A tryptophan, the bulkiest of side chains, marks this site on a type I restriction modification DNA specificity domain-containing protein from Bacteroidota. It lies near a helix lined with leucines and isoleucines. The binder is a nanobody, numbered sequentially along its chain. Every structure and outcome here is computed, so the effects on binding may be reasonable but have not been measured.

Target sequence, possibly a single domain of the protein: MNLNRKIKLKDIADVFSGIYERTDPAGNILYLQTKDCSNSIATKYASRVFPTPKAQKNLLQNNDILFACKGTNYLCLTYKQEEDAVASTSFFVIRVKSDKVLPEYLCWFLRQPATKNYFKTFQTGSATPLIRKQNVEELEINIPELHTQTLIVKIDELSQREKHLQETIIKRKELIIKQLLMNKTI

Starting nanobody: QVQLQESGGGLVQAGGSLRLSCAASGRTSSIYAVGWFRQAPGTEREFVAAIIVSSGTAYYADSVKGRFTISIDKAKNTVYLQMNSLKPEDTAVYYCAALVQLGPGGFSSYWGQGTQVTVSS

Predicted complex (target, then binder):
């Protein structure tokens, strides 16, 4: 029974740091920063870089995970390749190398409270806290069978879609109420 | 351990209805969610619908939304999939799956043996 065996992230994925590149609107490679990421990757206003050798060497691949945990932002998203892109230094790039792990499952796991708490332990204390690549690599992970991963990912995906719709409805109702109250003052 | 038994499959004409049942036995109190998946020959297993046991919140694939309804009878430990307005493309083996929470961040799944649904044109 392998359900109790501890697996480290480095055993199933490679971790890379994001890169620094000089931005230029004339570039044809997206430069993804945390400002471009929330519940999805929004590319409309993303910065761009030229296809330098460094940028070309560090192109994101389909299903790469963009993981920001170094500053006050904590987010994890899978990249779906539609354009050439590189990740900024705000991210670790996590590339799954095992066929026993779905990238979306690993991204879901990284968003869990226990994982957030693991990374918070490196940010406490009197020293300048810095989350390093090794801290990400040494994270212990539960890897259930693939069908279990699929069920978790699908439920999470649909739950997040429903939450987003409900938030949109609440914001629209609040706007309507504000407009009605403004119209009552004469 | 959780055991799942599907029933209610069969042959139906397009536009007809079927109700699938998934009876759960064993340590059912640890079940977090129950889902239905389907697989036609030569295809990948496809999500159909799921329900969160504690809240009764249901989720559906876009291809079945408005036609299928998932529900739960907690007293019988049984989840139902009401399938209306059936189409030939709904033809598949339908599998019930239970997502069991083992602890923080730990899950396991249990699957039934499947039940055949055939929709004739």

At the start, the binder's CDR3 places Phe107 against that tryptophan, target Trp108, and Leu99 against target Leu151 and Ile152. Framework and CDR2 residues cover the same helix from target His147 to Arg161. Each candidate is made from the working design, the best so far, and compared with it.

## Candidate 1: Gly105Glu

Gly105Glu, in CDR3, leaves computed binding essentially unchanged. The glycine makes a backbone hydrogen bond with target Asn142; the glutamate loses that bond and rests against target Ala114. The exchange may simply be an even one. There is evidently room for a long side chain, but the working design keeps glycine.

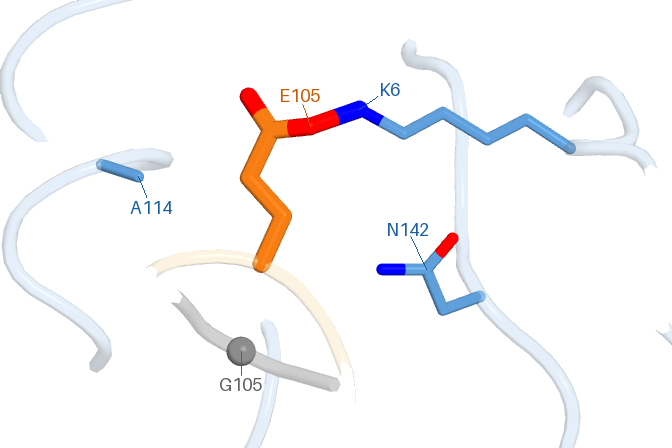
Gly105Glu near target Lys6, Ala114 and Asn142, with the old residue in gray, the new in orange and the target's in blue. Here and below, any dashes link polar atoms that lie close in one sampled model; the text follows the consensus of the predictions, so the two can differ.

## Candidate 2: Ala33Val and Leu99Phe

With Ala33Val in CDR1 and Leu99Phe in CDR3, the candidate ranks far worse. Ala33 only grazes target Ile155, while Leu99 sits against target Leu151 and Ile152. The mutant has no reliably placed complex, so its contacts cannot be read. Both mutations add bulk facing the same helix, and crowding by either could be responsible. Neither is kept.

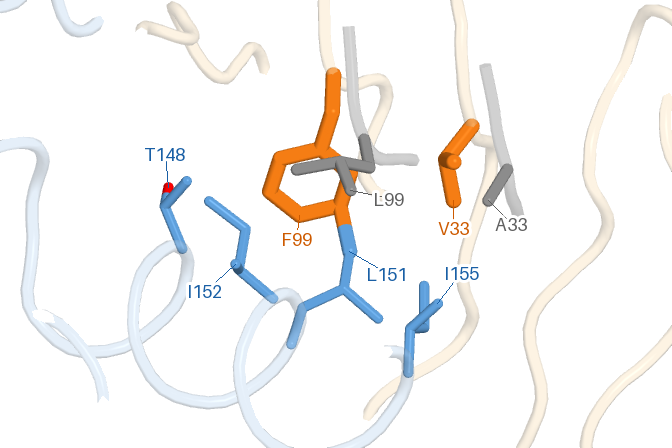
Leu99Phe and Ala33Val beside target Thr148, Leu151, Ile152 and Ile155.

## Candidate 3: Gly105Ala and Ser109Thr

The CDR3 pair Gly105Ala and Ser109Thr is strongly disfavored by the calculation. In the working design, Gly105 bonds to target Asn142, and Ser109 hydrogen-bonds to target Glu145 and Thr148, also engaging Thr148 through a backbone bond and close packing. Each mutation adds just a methyl group, yet the binding mode becomes uncertain. This candidate cannot separate their effects, and both are dropped.

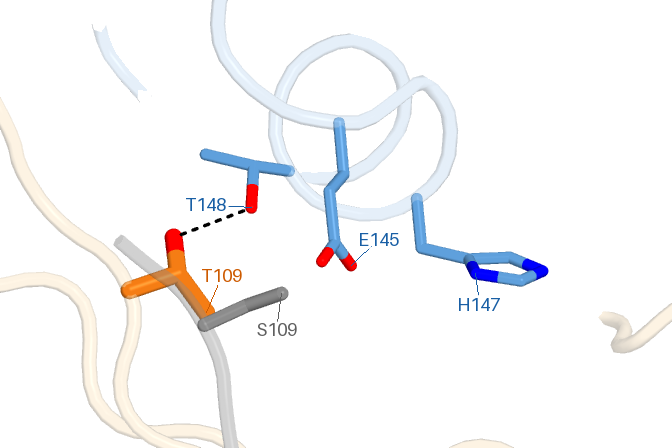
Ser109Thr with target Glu145, His147 and Thr148.

## Candidate 4: Leu99Gln

Computed binding goes down sharply with Leu99Gln. The leucine's contact with target Leu151 and Ile152 is purely hydrocarbon, and the glutamine version finds no dependable position on the target. Glutamine is of similar size, but its amide would probably have to shed water without gaining a hydrogen-bond partner. Leucine stays.

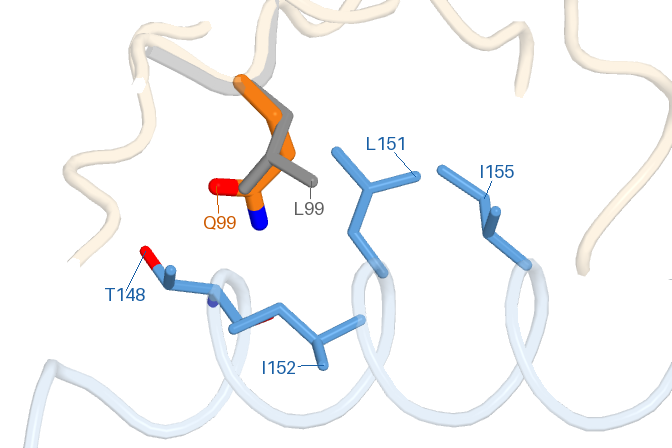
Leu99Gln overlaid on the working design's pose, near target Thr148, Leu151, Ile152 and Ile155.

## Candidate 5: Ser109Thr

On its own, Ser109Thr ranks far worse. No trustworthy complex remains to show what becomes of the serine's bonds to target Glu145 and Thr148. Threonine keeps the hydroxyl, so the likely trouble is its branch, which could spoil a close approach to Thr148. This mutation is enough to account for candidate 3, leaving Gly105Ala unjudged. Serine stays.

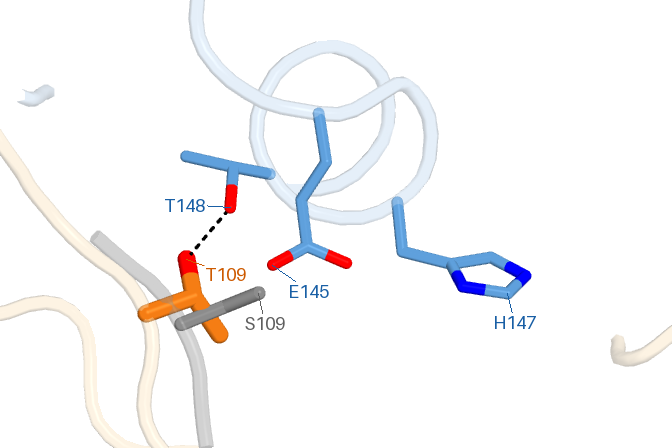
Ser109Thr alongside target Glu145, His147 and Thr148.

## Candidate 6: Leu99Tyr

The calculation heavily disfavors Leu99Tyr. Where leucine nestles against target Leu151 and Ile152, tyrosine yields no clear docking arrangement. A rigid ring tipped with a hydroxyl may be too large and too polar for this spot. The phenylalanine of candidate 2 is consistent with a size limit, though it was not tested alone. The working design is unchanged.

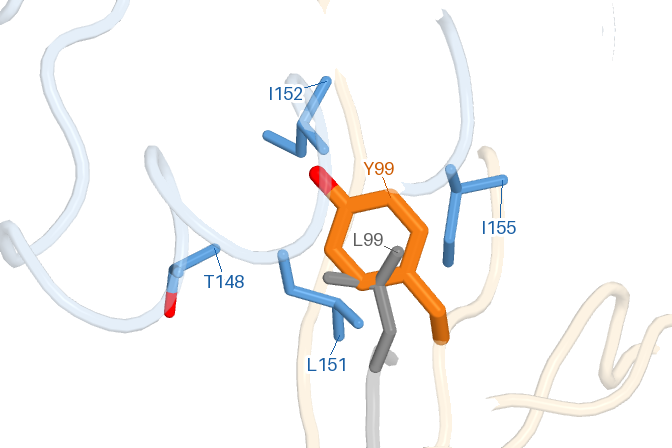
Leu99Tyr facing target Thr148, Leu151, Ile152 and Ile155.

## Candidate 7: Leu99Ala and Gly105Ser

Leu99Ala together with Gly105Ser sends computed binding steeply down. The nanobody's placement becomes unreliable, and neither the contact with target Leu151 and Ile152 nor the bond to target Asn142 can be confirmed. Alanine would leave a gap where leucine meets the helix, a plausible cause, but the serine may contribute. Both are discarded.

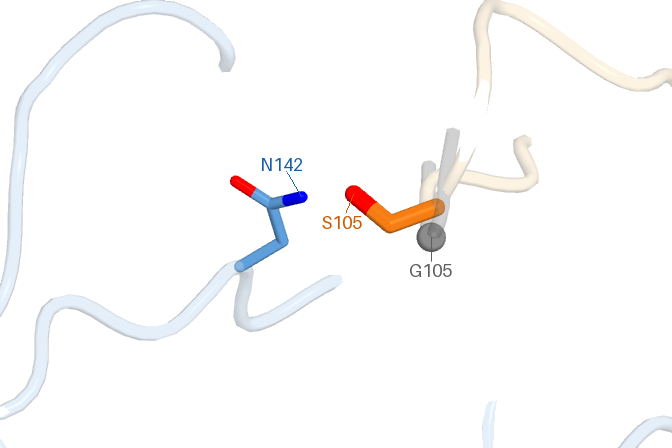
Gly105Ser superimposed on the working design's pose, next to target Asn142.

## Candidate 8: Leu99Ile and Gly105Asn

Combining Leu99Ile and Gly105Asn gives a candidate that ranks much worse. The same contacts are at stake, with target Leu151, Ile152 and Asn142, and again the complex is poorly defined. Isoleucine matches leucine in size and greasiness but branches nearer the backbone, so shape may matter at position 99. The asparagine prevents a firm conclusion, and neither is carried forward.

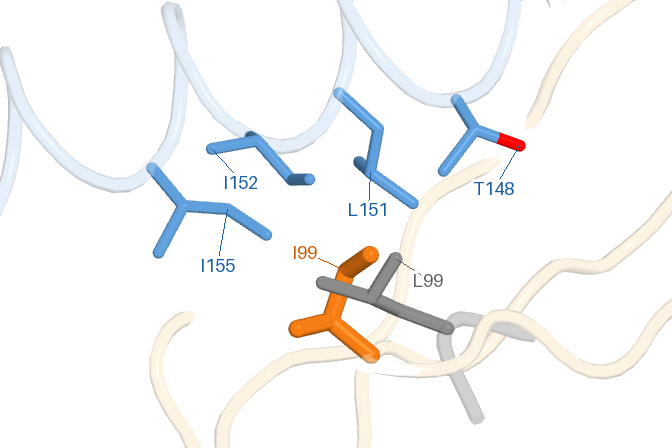
Leu99Ile among target Thr148, Leu151, Ile152 and Ile155.

## Candidate 9: Phe107Ile and Ser108Gly

Computed binding goes far down when Phe107Ile and Ser108Gly are made in CDR3. Phe107 lies against target Trp108 and Ile152, whereas binder Ser108 just brushes target Thr148. The mutant offers no credible pose. Isoleucine lacks the broad face that a ring presents to tryptophan, and glycine could loosen the loop; either might explain the result. Both are rejected.

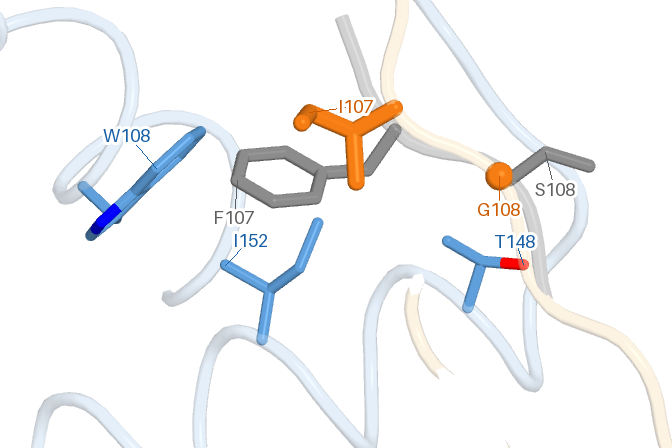
Phe107Ile and Ser108Gly laid over the working design's pose, with target Trp108, Thr148 and Ile152.

## Candidate 10: Gly105Met and Ser108Thr

Gly105Met with Ser108Thr ranks better. Met105 retains the backbone hydrogen bond to target Asn142 and adds contact with target Phe109, Gln112 and Ala114. Binder Thr108, like the serine, only skims target Thr148, and binder Ser109 loses its bond to target Glu145. A flexible, nonpolar methionine suits an aromatic neighbor and looks the likelier contributor, but this pair does not isolate it. Both mutations enter the working design.

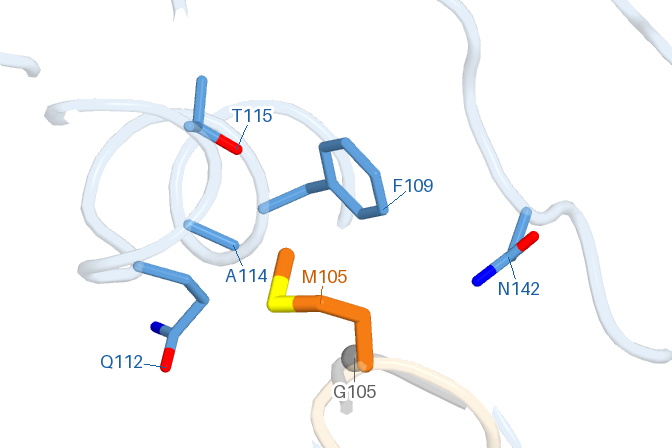
Gly105Met with target Phe109, Gln112, Ala114, Thr115 and Asn142.

## Candidate 11: Ile52Leu and Ser109Tyr

Ile52Leu in CDR2, paired with Ser109Tyr, is disfavored by a wide margin. Ile52 contacts target Ile155, and Ser109 is held close to target Thr148 by hydrogen bonds. After mutation, the calculation cannot settle on a complex. Tyrosine seems unlikely to fit where even threonine is costly, although the effect of Leu52 remains unknown. Neither is adopted.

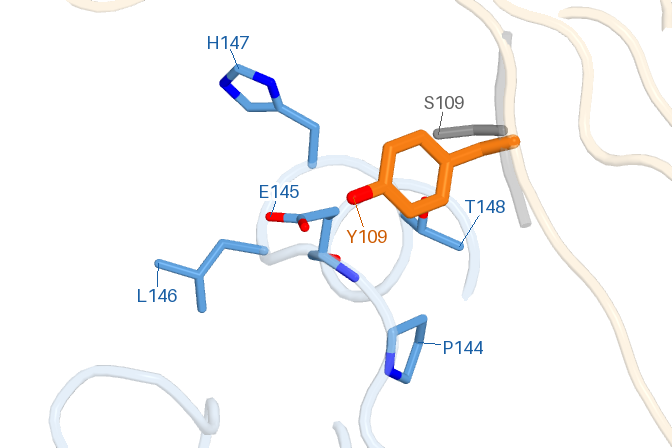
Ser109Tyr placed on the working design's pose, beside the target stretch from Pro144 to Thr148.

## Candidate 12: Phe107Tyr

With Phe107Tyr, computed binding goes up. The ring still lies against target Trp108 and Ile152, and the residue gains a hydrogen bond with target Asn4 that involves the backbone. The inference is that tyrosine preserves the aromatic fit while allowing a polar contact at the edge of the patch. The working design takes Tyr107.

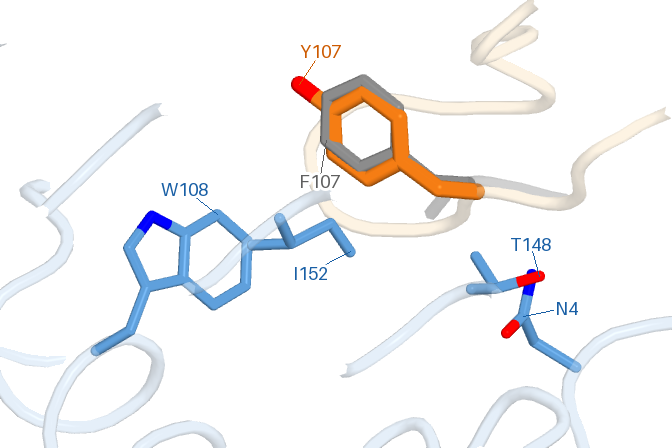
Phe107Tyr near target Asn4, Trp108, Thr148 and Ile152.

## Candidate 13: Tyr107Leu and Ser109Asn

The candidate carrying Tyr107Leu and Ser109Asn ranks far worse. It gives up the ring that meets target Trp108 and Ile152 and the hydroxyl that bonds to target Thr148, and no convincing complex emerges. This agrees with a need for an aromatic residue at 107, a very small one at 109, or both. Tyrosine and serine remain.

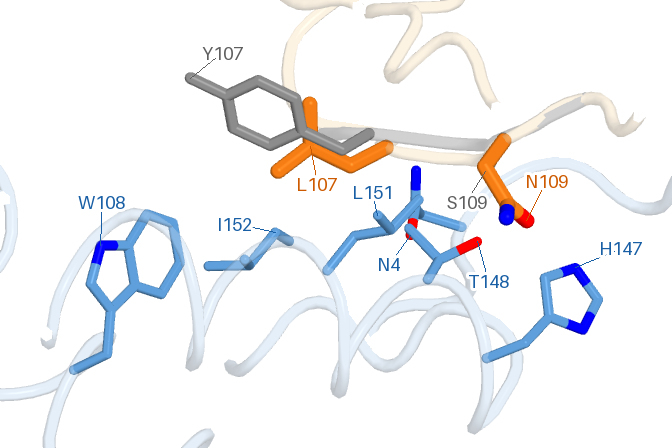
Tyr107Leu and Ser109Asn overlaid on the working design's pose, with target Asn4, Trp108, His147, Thr148, Leu151 and Ile152.

## Candidate 14: Gly106Ile

Gly106Ile, in CDR3, is favored by the calculation. The glycine has only glancing contact with target Asn4 and Asn142, and the isoleucine merely grazes Asn142, so the contacts do not explain the gain. A branched residue might stiffen the loop between Met105 and Tyr107, but that is conjecture. Ile106 joins the working design.

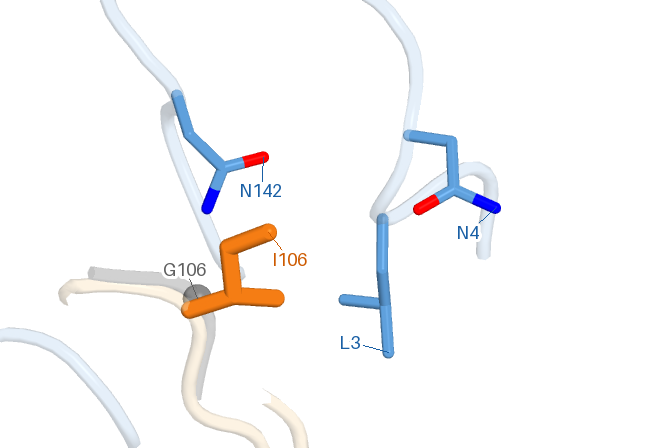
Gly106Ile near target Leu3, Asn4 and Asn142.

## Candidate 15: Ser109Thr

In this newer background, Ser109Thr ranks worse. Serine now hydrogen-bonds to target His147 as well as Thr148. Threonine keeps a bond to Thr148 but loses the His147 bond and both the backbone bond and packing with Thr148. Elsewhere, binder Ala97 leaves target Leu151 and binder Phe37 picks up target Thr150. The complex holds together this time, and the changes suggest that the extra methyl shifts the nanobody on the helix. Serine is retained.

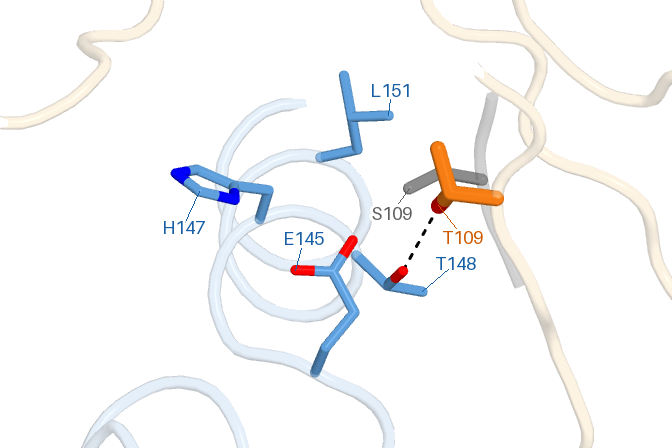
Ser109Thr with target Glu145, His147, Thr148 and Leu151.

## Candidate 16: Met105Gly

Restoring glycine through Met105Gly makes computed binding go down. Contact with target Phe109 and Gln112 gives way to a faint touch on target Trp108, and binder Ala97 loses target Leu151. Because binder Thr108 is still present, this isolates a benefit from methionine in the current background, probably from covering surface that glycine cannot reach. Met105 stays.

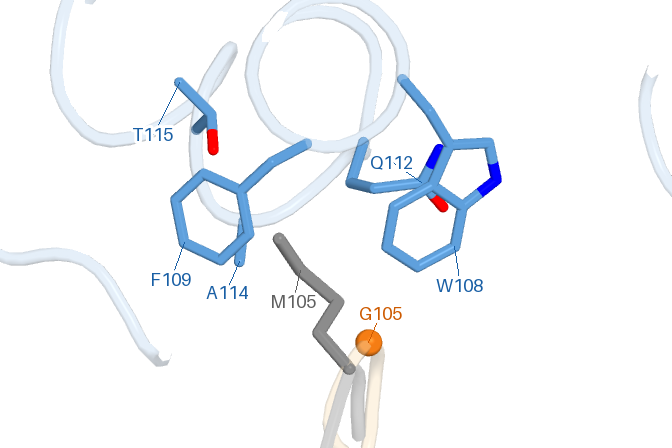
Met105Gly beside target Trp108, Phe109, Gln112, Ala114 and Thr115.

## The resulting design

The best design is candidate 14, carrying Gly105Met, Gly106Ile, Phe107Tyr and Ser108Thr. It ranks far better than the start, and its interface is predicted with confidence.

Final nanobody: QVQLQESGGGLVQAGGSLRLSCAASGRTSSIYAVGWFRQAPGTEREFVAAIIVSSGTAYYADSVKGRFTISIDKAKNTVYLQMNSLKPEDTAVYYCAALVQLGPMIYTSYWGQGTQVTVSS

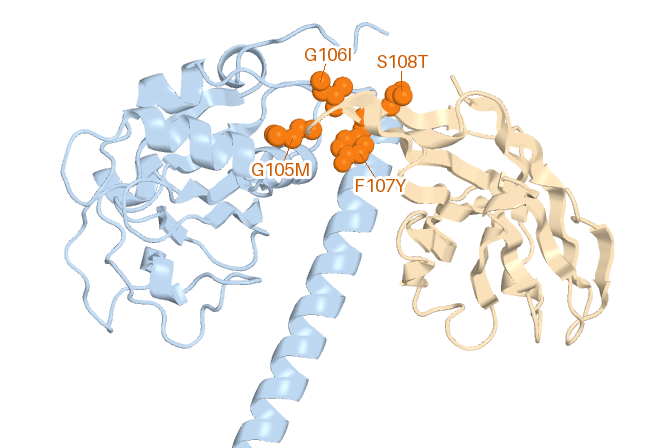
The whole complex, with the target in pale blue, the binder in pale orange and side chains that differ from the start as orange spheres.

## What this target wants

The predictions favor a closely fitted, nonpolar cover for the target's main helix. Binder Leu99 meets Leu151 and Ile152, with binder Phe37, Ala97 and Trp111 also gathered around Leu151. Further along, binder Phe47 and Tyr59 cover Leu158, and binder Asp62 forms a salt bridge with Arg161, although the like-charged binder Lys65 is nearby. Of these binder positions, only 99 was varied.

The favored CDR3 has serine at 109 to hydrogen-bond with target His147 and Thr148, an aromatic ring at 107, preferably tyrosine, against target Trp108 and Ile152, and methionine at 105 reaching target Phe109 and Gln112. Isoleucine at 106 helps for unclear reasons. Binder Leu102 and Thr108 both contact target Leu3, but the threonine's own value is untested.

The calculation argues against glutamine or tyrosine at binder position 99, even the modest enlargement to threonine at 109, and a return to glycine at 105. Other replacements at 99 and 109, and loss of the ring at 107, appear only in strongly disfavored pairs, so they are best avoided, though on weaker evidence.